This site asks a binder to handle two kinds of chemistry at once: a helix where exposed leucines sit among hydroxyl groups and a glutamate, and a neighbouring strand and loop that offer an arginine and polar backbone. The target is a ribbon-helix-helix domain-containing protein from Alphaproteobacteria.

Target sequence: MCKIFSGQRLETYKPITRNIRLNGQSTSIRLENAYWEIIDAIAEAEGVTTPVFLSTLQSEVLLLYGEVKNFTSLLRCACLKKIRLEGSPELIEMLDKNGTVEPKPGVLGAADRAFFTIEAK

Starting nanobody: QLQLVESGGGLVQAGGSMRLSCAASGSNVSNNGGWHRQAPGKQRELVAAIIDGGENYDDSVKGRFTISRDNTKNTVYLQMNSLKVEDTAVYYCARIALDGDEYNVYWGQGTQVTVSS

Folding the sequences together gives this model.
């Protein structure tokens, strides 16, 4: 059994509901605390508050699709994408220090497969 | 507080071209924008959108339509070439602007585009 997964603090995956005003409507968004921590970090890195980040993202979805379906799922996927992008920059910078490197398609594919692999034990 | 001025619509012959404009007035208007369209009896659908670093097109208009922006005029443009009868619809501009602590989407009144065979 991988203790990295089973030994997580209960607070890490506790569901937290935030009431956020999006496009003039009060919206309840329920996410596990680990996702809120990532979302808050994304907003901070962009120099905006979390409500501004969320309203920007929702407005872009409305612009692209005319409606917002499964916004909570989109947020979880955005958190996963953020983690994957953060895992790549350090590798690229390390390789640049030791030589010129172009990103390889298989590197992201391998990272994606490992990240989404569920260990059932 | 945000006001949108749509222009450019009308009647055009199949194979022709037309340019739609969506000028926004007001403070804190995002450079992002897009168009959706609604044909009679059909649901509103995306035509094109421009969001920082990316253009997005519906498959039915790729290669024929081009979205662009002029940030100094707060205006988003839709250049429509090689128009077809099935492009006939009301075209609605969408823009994003900051209102208080929120970014909101604002829709235009709609512009009729009619393509005759």
């Amino acid at each position: 059994m991988c203790k990295i997964f089973s030994g997580q603090r209960l607070e890490t995956y506790k569901p937290i509901t935030r009431n956020i005003r999006l496009n003039g409507q009060s919206t309840s968004i329920r996410l596990e605390n680990a996702y809120w921590e990532i979302i808050d970090a994304i907003a901070e890195a962009e120099g905006v508050t979390t409500p501004v980040f969320l309203s920007t993202l929702q407005s872009e979805v409305l612009l692209l699709y005319g409606e917002v379906k499964n916004f909570t799922s989109l947020l979880r996927c955005a958190c996963l994408k953020k983690i994957r992008l953060e895992g790549s920059p350090e590798l690229i910078e390390m390789l640049d220090k030791n030589g010129t490197v172009e990103p390889k398609p298989g590197v992201l594919g391998a990272a994606d497969r490992a990240f989404f692999t569920i260990e059932a034990k | 507080q945000l006001q949108l001025v749509e222009s450019g619509g009308g009647l055009v012959q199949a194979g022709g071209s037309m340019r739609l404009s969506c000028a926004a007035s007001g403070s804190n208007v995002s450079n992002n924008g897009g168009w959706h369209r609604q044909a009679p009896g059909k649901q509103r659908e995306l035509v094109a959108a421009i969001i920082d670093g990316g253009e997005n097109y519906d498959d039915s208009v790729k290669g024929r339509f081009t979205i662009s922006r002029d940030n100094t005029k707060n205006t988003v443009y839709l250049q429509m070439n090689s128009l077809k009868v099935e492009d006939t619809a009301v075209y609605y501009c969408a823009r994003i602007a900051l209102d208080g602590d929120e970014y909101n989407v604002y829709w235009g009144q709609g512009t009729q585009v009619t393509v005759s065979s």

All structures and outcomes here are computed predictions, with no experiment behind them. Numbering runs sequentially along each chain, not by an antibody scheme, and residues are the binder's unless marked as the target's.

## Trial 1

Changing G to N at position 34 and N to R at position 104 leaves the predicted hold far looser than the starting design's. Originally, G34 in CDR1 grazes target L63, and N104 in CDR3 hydrogen-bonds to the backbone of target N23. The variant cannot be placed reliably, so crowding by either larger side chain is only a guess.

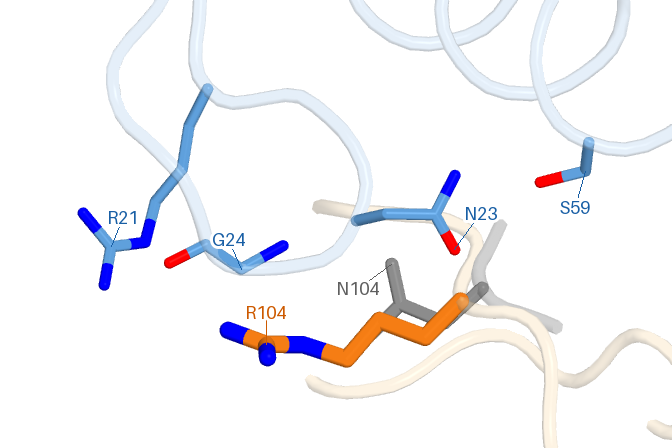
N to R at position 104, laid onto the earlier pose, with the old side chain gray, the new one orange and target R21, N23, G24 and S59 blue. In every panel, a dashed line is a polar contact in that particular model; the text counts only contacts that most of the models share.

## Trial 2

Y to V at position 103 with N to E at position 104 makes for an essentially unchanged binder in the prediction. The pose shifts. V103 loses target V52 but keeps its backbone hydrogen bond to target S55, while E104 rests against target N23 without the old bond. Neither original side chain seems essential.

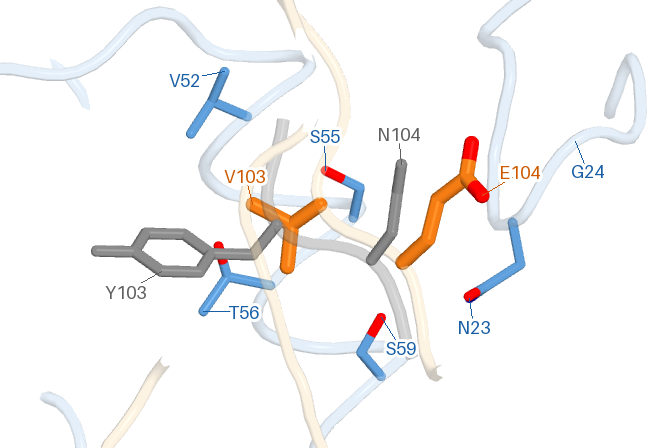
Y to V at position 103 and N to E at position 104, near target N23, S55 and T56.

## Trial 3

Following I to L at position 51 and D to N at position 101, the target is expected to be bound about as well as before. In CDR2, L51 gives up target E60 but still covers target L63 and L64, which may be the contact that matters. Position 101 stays peripheral.

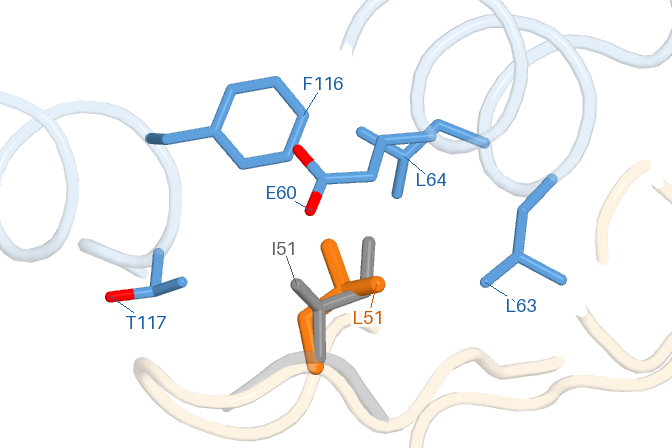
I to L at position 51, near target E60, L63 and L64.

## Trial 4

G to I at position 33 with I to H at position 51 loosens the modelled hold. No dependable pose emerges. Polar histidine may suit the target's leucine pair poorly, or isoleucine may crowd the spot where G33 skims target L63.

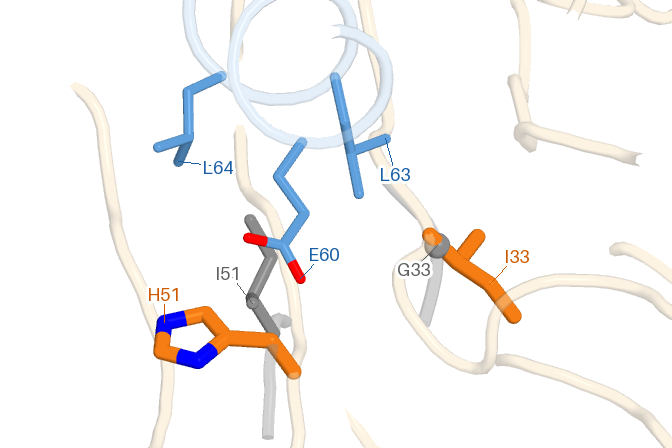
I to H at position 51 and G to I at position 33, on the earlier pose near target E60, L63 and L64.

## Trial 5

I to Y at position 96 with E to L at position 102 makes for a far worse predicted binder, whose placement is uncertain. I96 lies against target S59, E60 and L63, where a ring may not fit. Leucine also cannot replace the salt bridge from E102 to target R21.

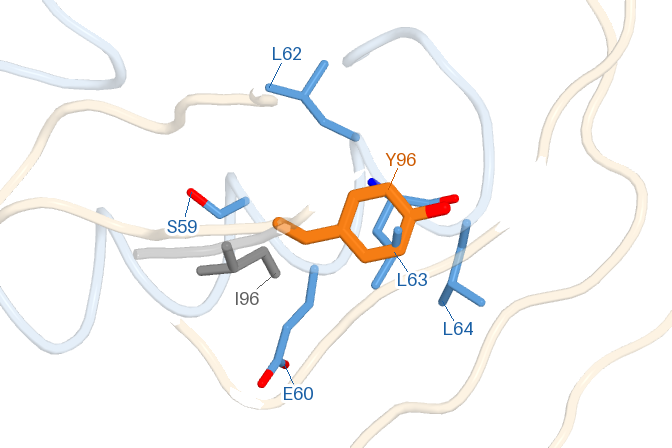
I to Y at position 96, on the earlier pose near target S59, E60 and L63.

## Trial 6

After I to H at position 51 and D to V at position 101, predicted binding is worse than for the running best, still the starting design. Again the pose is unresolved. D101 makes only glancing contact, so suspicion falls on the histidine shared with trial 4, though neither trial isolates it.

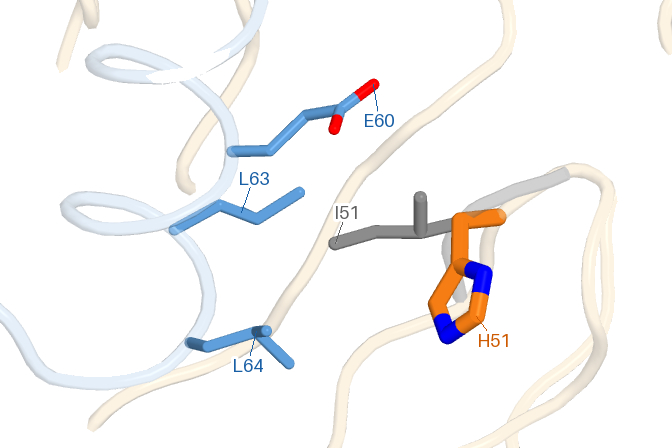
I to H at position 51, on the earlier pose near target E60, L63 and L64.

## Trial 7

D to E at position 99 with E to D at position 102 leaves the predicted hold far tighter, and both changes carry forward. Position 99 has no lasting contact either way. D102 gives up the salt bridge to target R21, nestles against target R21, L22 and N23, and hydrogen-bonds to target S55 and the backbone of target N23 and G24.

Nearby, D101 gains target V52 as Y103 leaves it, and N104 bonds to the backbone of target G24. The shorter acid plausibly lets CDR3 settle against the target's loop.

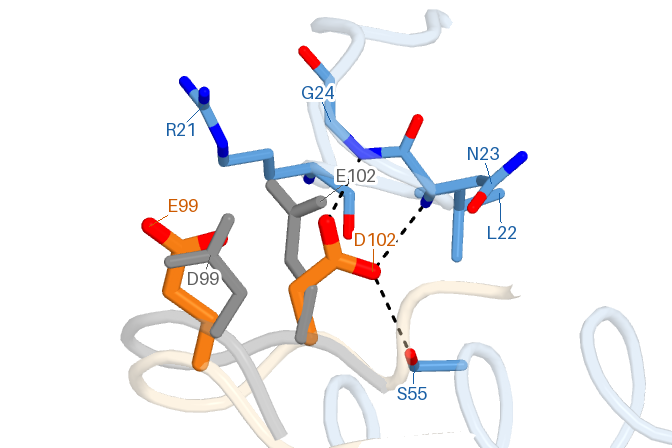
E to D at position 102 and D to E at position 99, with target R21 to G24 and S55.

## Trial 8

S to T at position 30 with D to E at position 102 makes for a worse binder in the model. Position 30 stays off the interface. E102 retains only packing against target R21, and the recent gains at D101 and N104 vanish. Since the charge is the same, length is the likely issue.

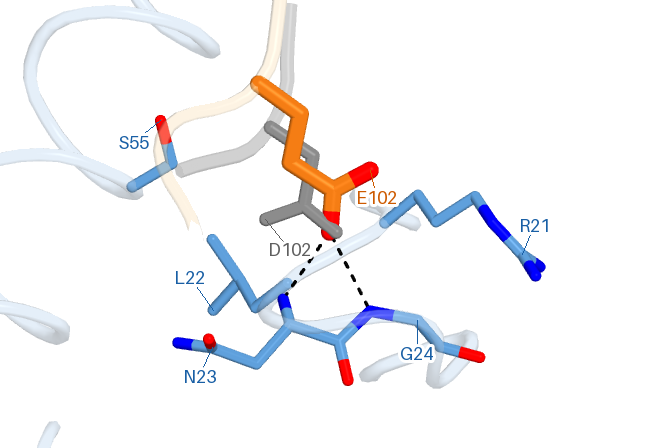
D to E at position 102, near target R21 to G24 and S55.

## Trial 9

Following G to D at position 54 and N to Y at position 56, the target is predicted to be bound better than by the running best. Both CDR2 changes are kept. Y56 preserves contact with target L64 and also reaches target E119, while D54 finds no steady partner. The broader ring may account for the gain.

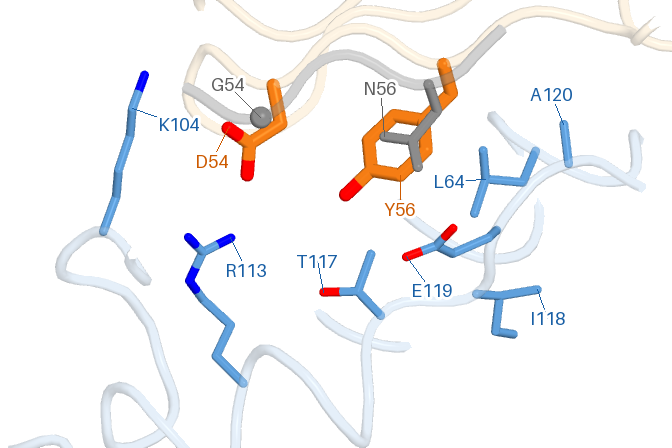
N to Y at position 56 and G to D at position 54, with target L64, R113 and E119.

## Trial 10

N to D at position 32 with D to R at position 52 leaves the computed hold looser. R52 turns a like-charge encounter with target E60 into a salt bridge, but forfeits the bridge from D52 to target R113. Meanwhile, D32 places a new negative charge near target E60, perhaps just relocating the repulsion.

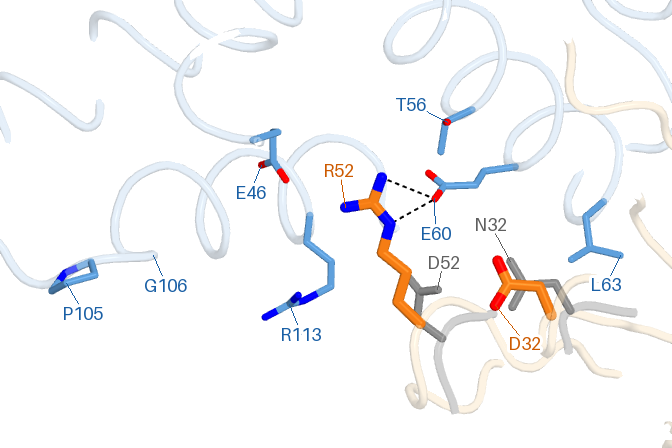
D to R at position 52 and N to D at position 32, with target E60, L63 and R113.

## Trial 11

Y to M at position 103 with V to D at position 105 makes for a far worse predicted binder. M103 loses the backbone bond to target S55. D105 adds a hydrogen bond to target N23 but sets a charge against target L62, probably at a cost in shed water. D102 also loses part of its grip.

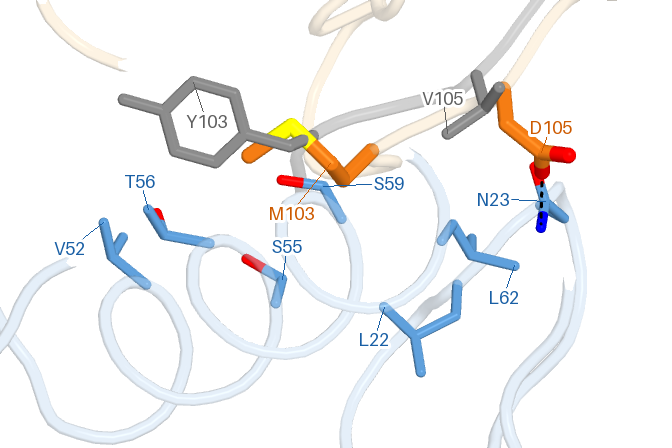
Y to M at position 103 and V to D at position 105, near target N23, S55 and L62.

## Trial 12

With D to E at position 54 and Y to D at position 103, expected binding about matches the running best, which stands. E54 only brushes target N98. D103 keeps the backbone bond to target S55 and hydrogen-bonds to target S59, again suggesting that the ring is dispensable.

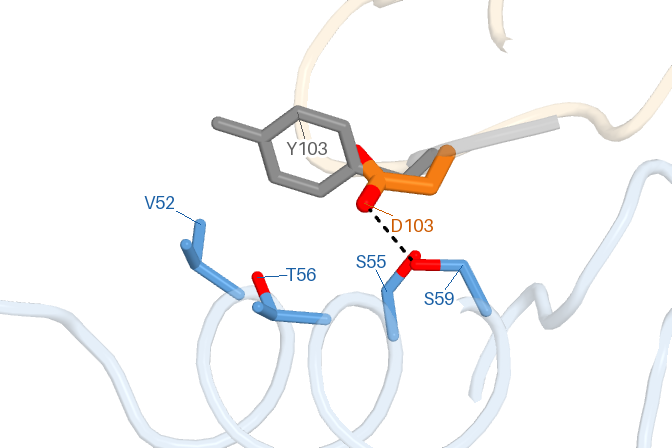
Y to D at position 103, near target S55, T56 and S59.

## Trial 13

N to R at position 32 with Y to F at position 103 leaves the modelled hold far looser. R32 forms a salt bridge with target E60, but the pose shifts. F103 lacks the backbone bond to target S55, and D102 loses target R21, L22 and its bond to target N23. The new bridge apparently cannot repay these losses.

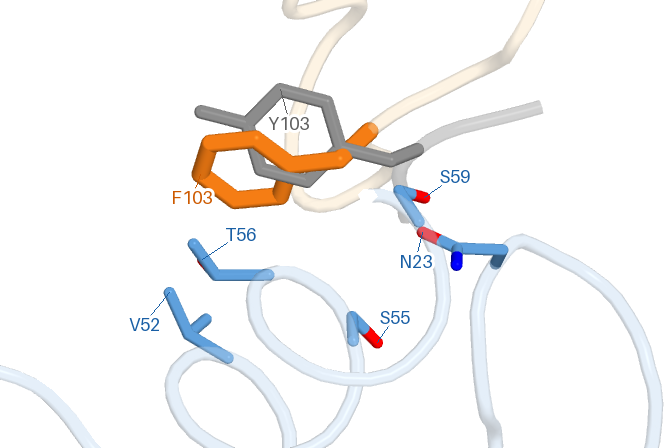
Y to F at position 103, near target N23, V52, S55 and S59.

## Trial 14

Y to T at position 56 with I to R at position 96 makes for a far worse binder by prediction. In a shifted pose, T56 leaves target L64 and E119, and R96 abandons target S59 to pair with target D112. A long, charged side chain may not fit against the target's helix.

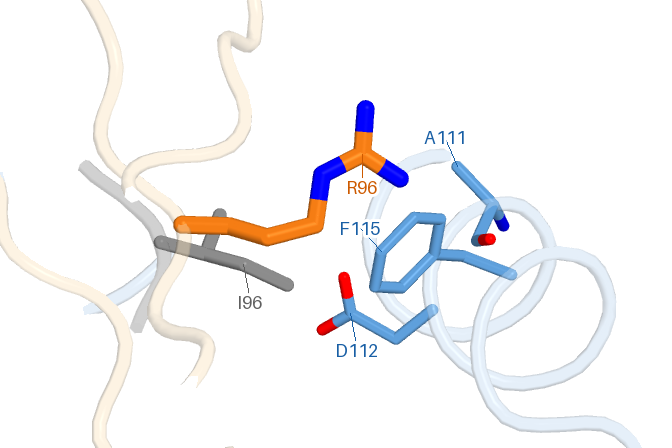
I to R at position 96, near target A111, D112 and F115.

## Trial 15

Following I to V at position 96 and G to D at position 100, the target is expected to be bound better, and both changes are kept. V96 sits against target L63 instead of target S59. D100 has no stable contact, and D102 loses its packing on target N23 and its bond to target S55. The contacts do not clearly explain the gain.

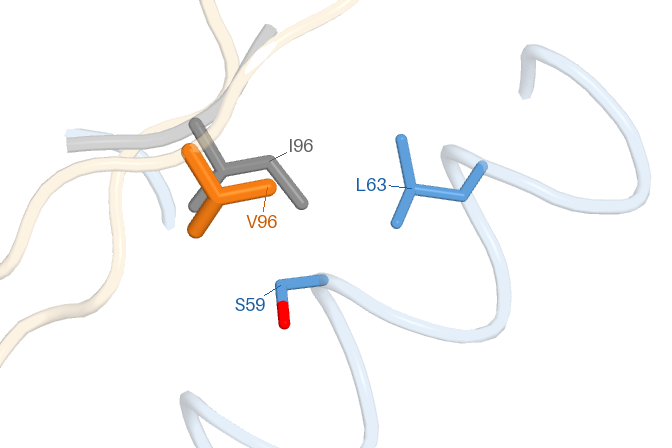
I to V at position 96, near target S59 and L63.

## Trial 16

Y to N at position 56 with D to E at position 102 leaves the predicted hold far looser. Either residue at 56 touches target L64. E102 regains the salt bridge to target R21 but loses target L22 and the bond to target N23, while D101 leaves target V52. This echoes trial 8, though losing the tyrosine may contribute.

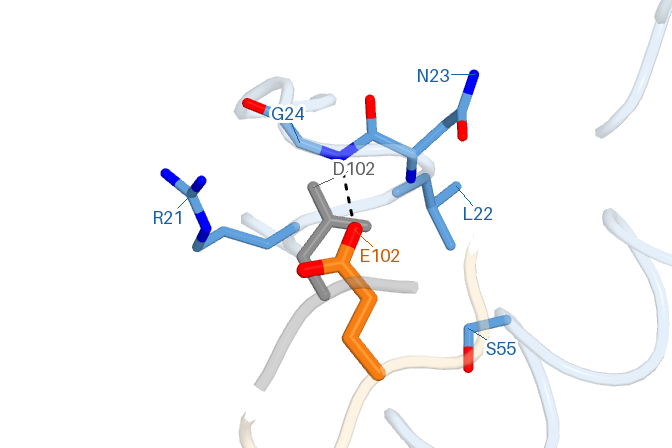
D to E at position 102, with target R21 to G24 and S55.

## What the predictions favor

The best design comes from trial 15 and is predicted to bind far better than the start, with a confidently modelled interface. Its new residues are D54, Y56, V96, E99, D100 and D102.

Final sequence: QLQLVESGGGLVQAGGSMRLSCAASGSNVSNNGGWHRQAPGKQRELVAAIIDGDEYYDDSVKGRFTISRDNTKNTVYLQMNSLKVEDTAVYYCARVALEDDDYNVYWGQGTQVTVSS

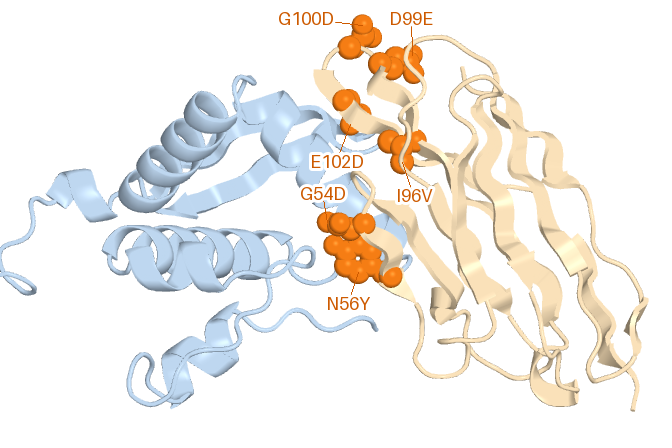
The final complex, with the target pale blue, the binder pale orange and side chains that differ from the start as orange spheres.

Because the changes come in pairs, preferences at single positions are inferences. At the target's strand and loop, the predictions favor a short acid at 102, bonding to the backbone of target N23 and G24, supported by N104 and the backbone of V105. Position 103 accepts Y, V or D, all of which keep its backbone bond to target S55.

Along target L62 to L64, they favor largely nonpolar cover: I or L at 51, Y at 56, and V at 96 and 105, alongside framework L46 and a hydrogen bond from H36.

They disfavor glutamate at 102 and, less certainly, histidine at 51, bulky residues at 96 and an acid at 105. They also give no reason to chase a new salt bridge at the expense of the close fit of CDR3.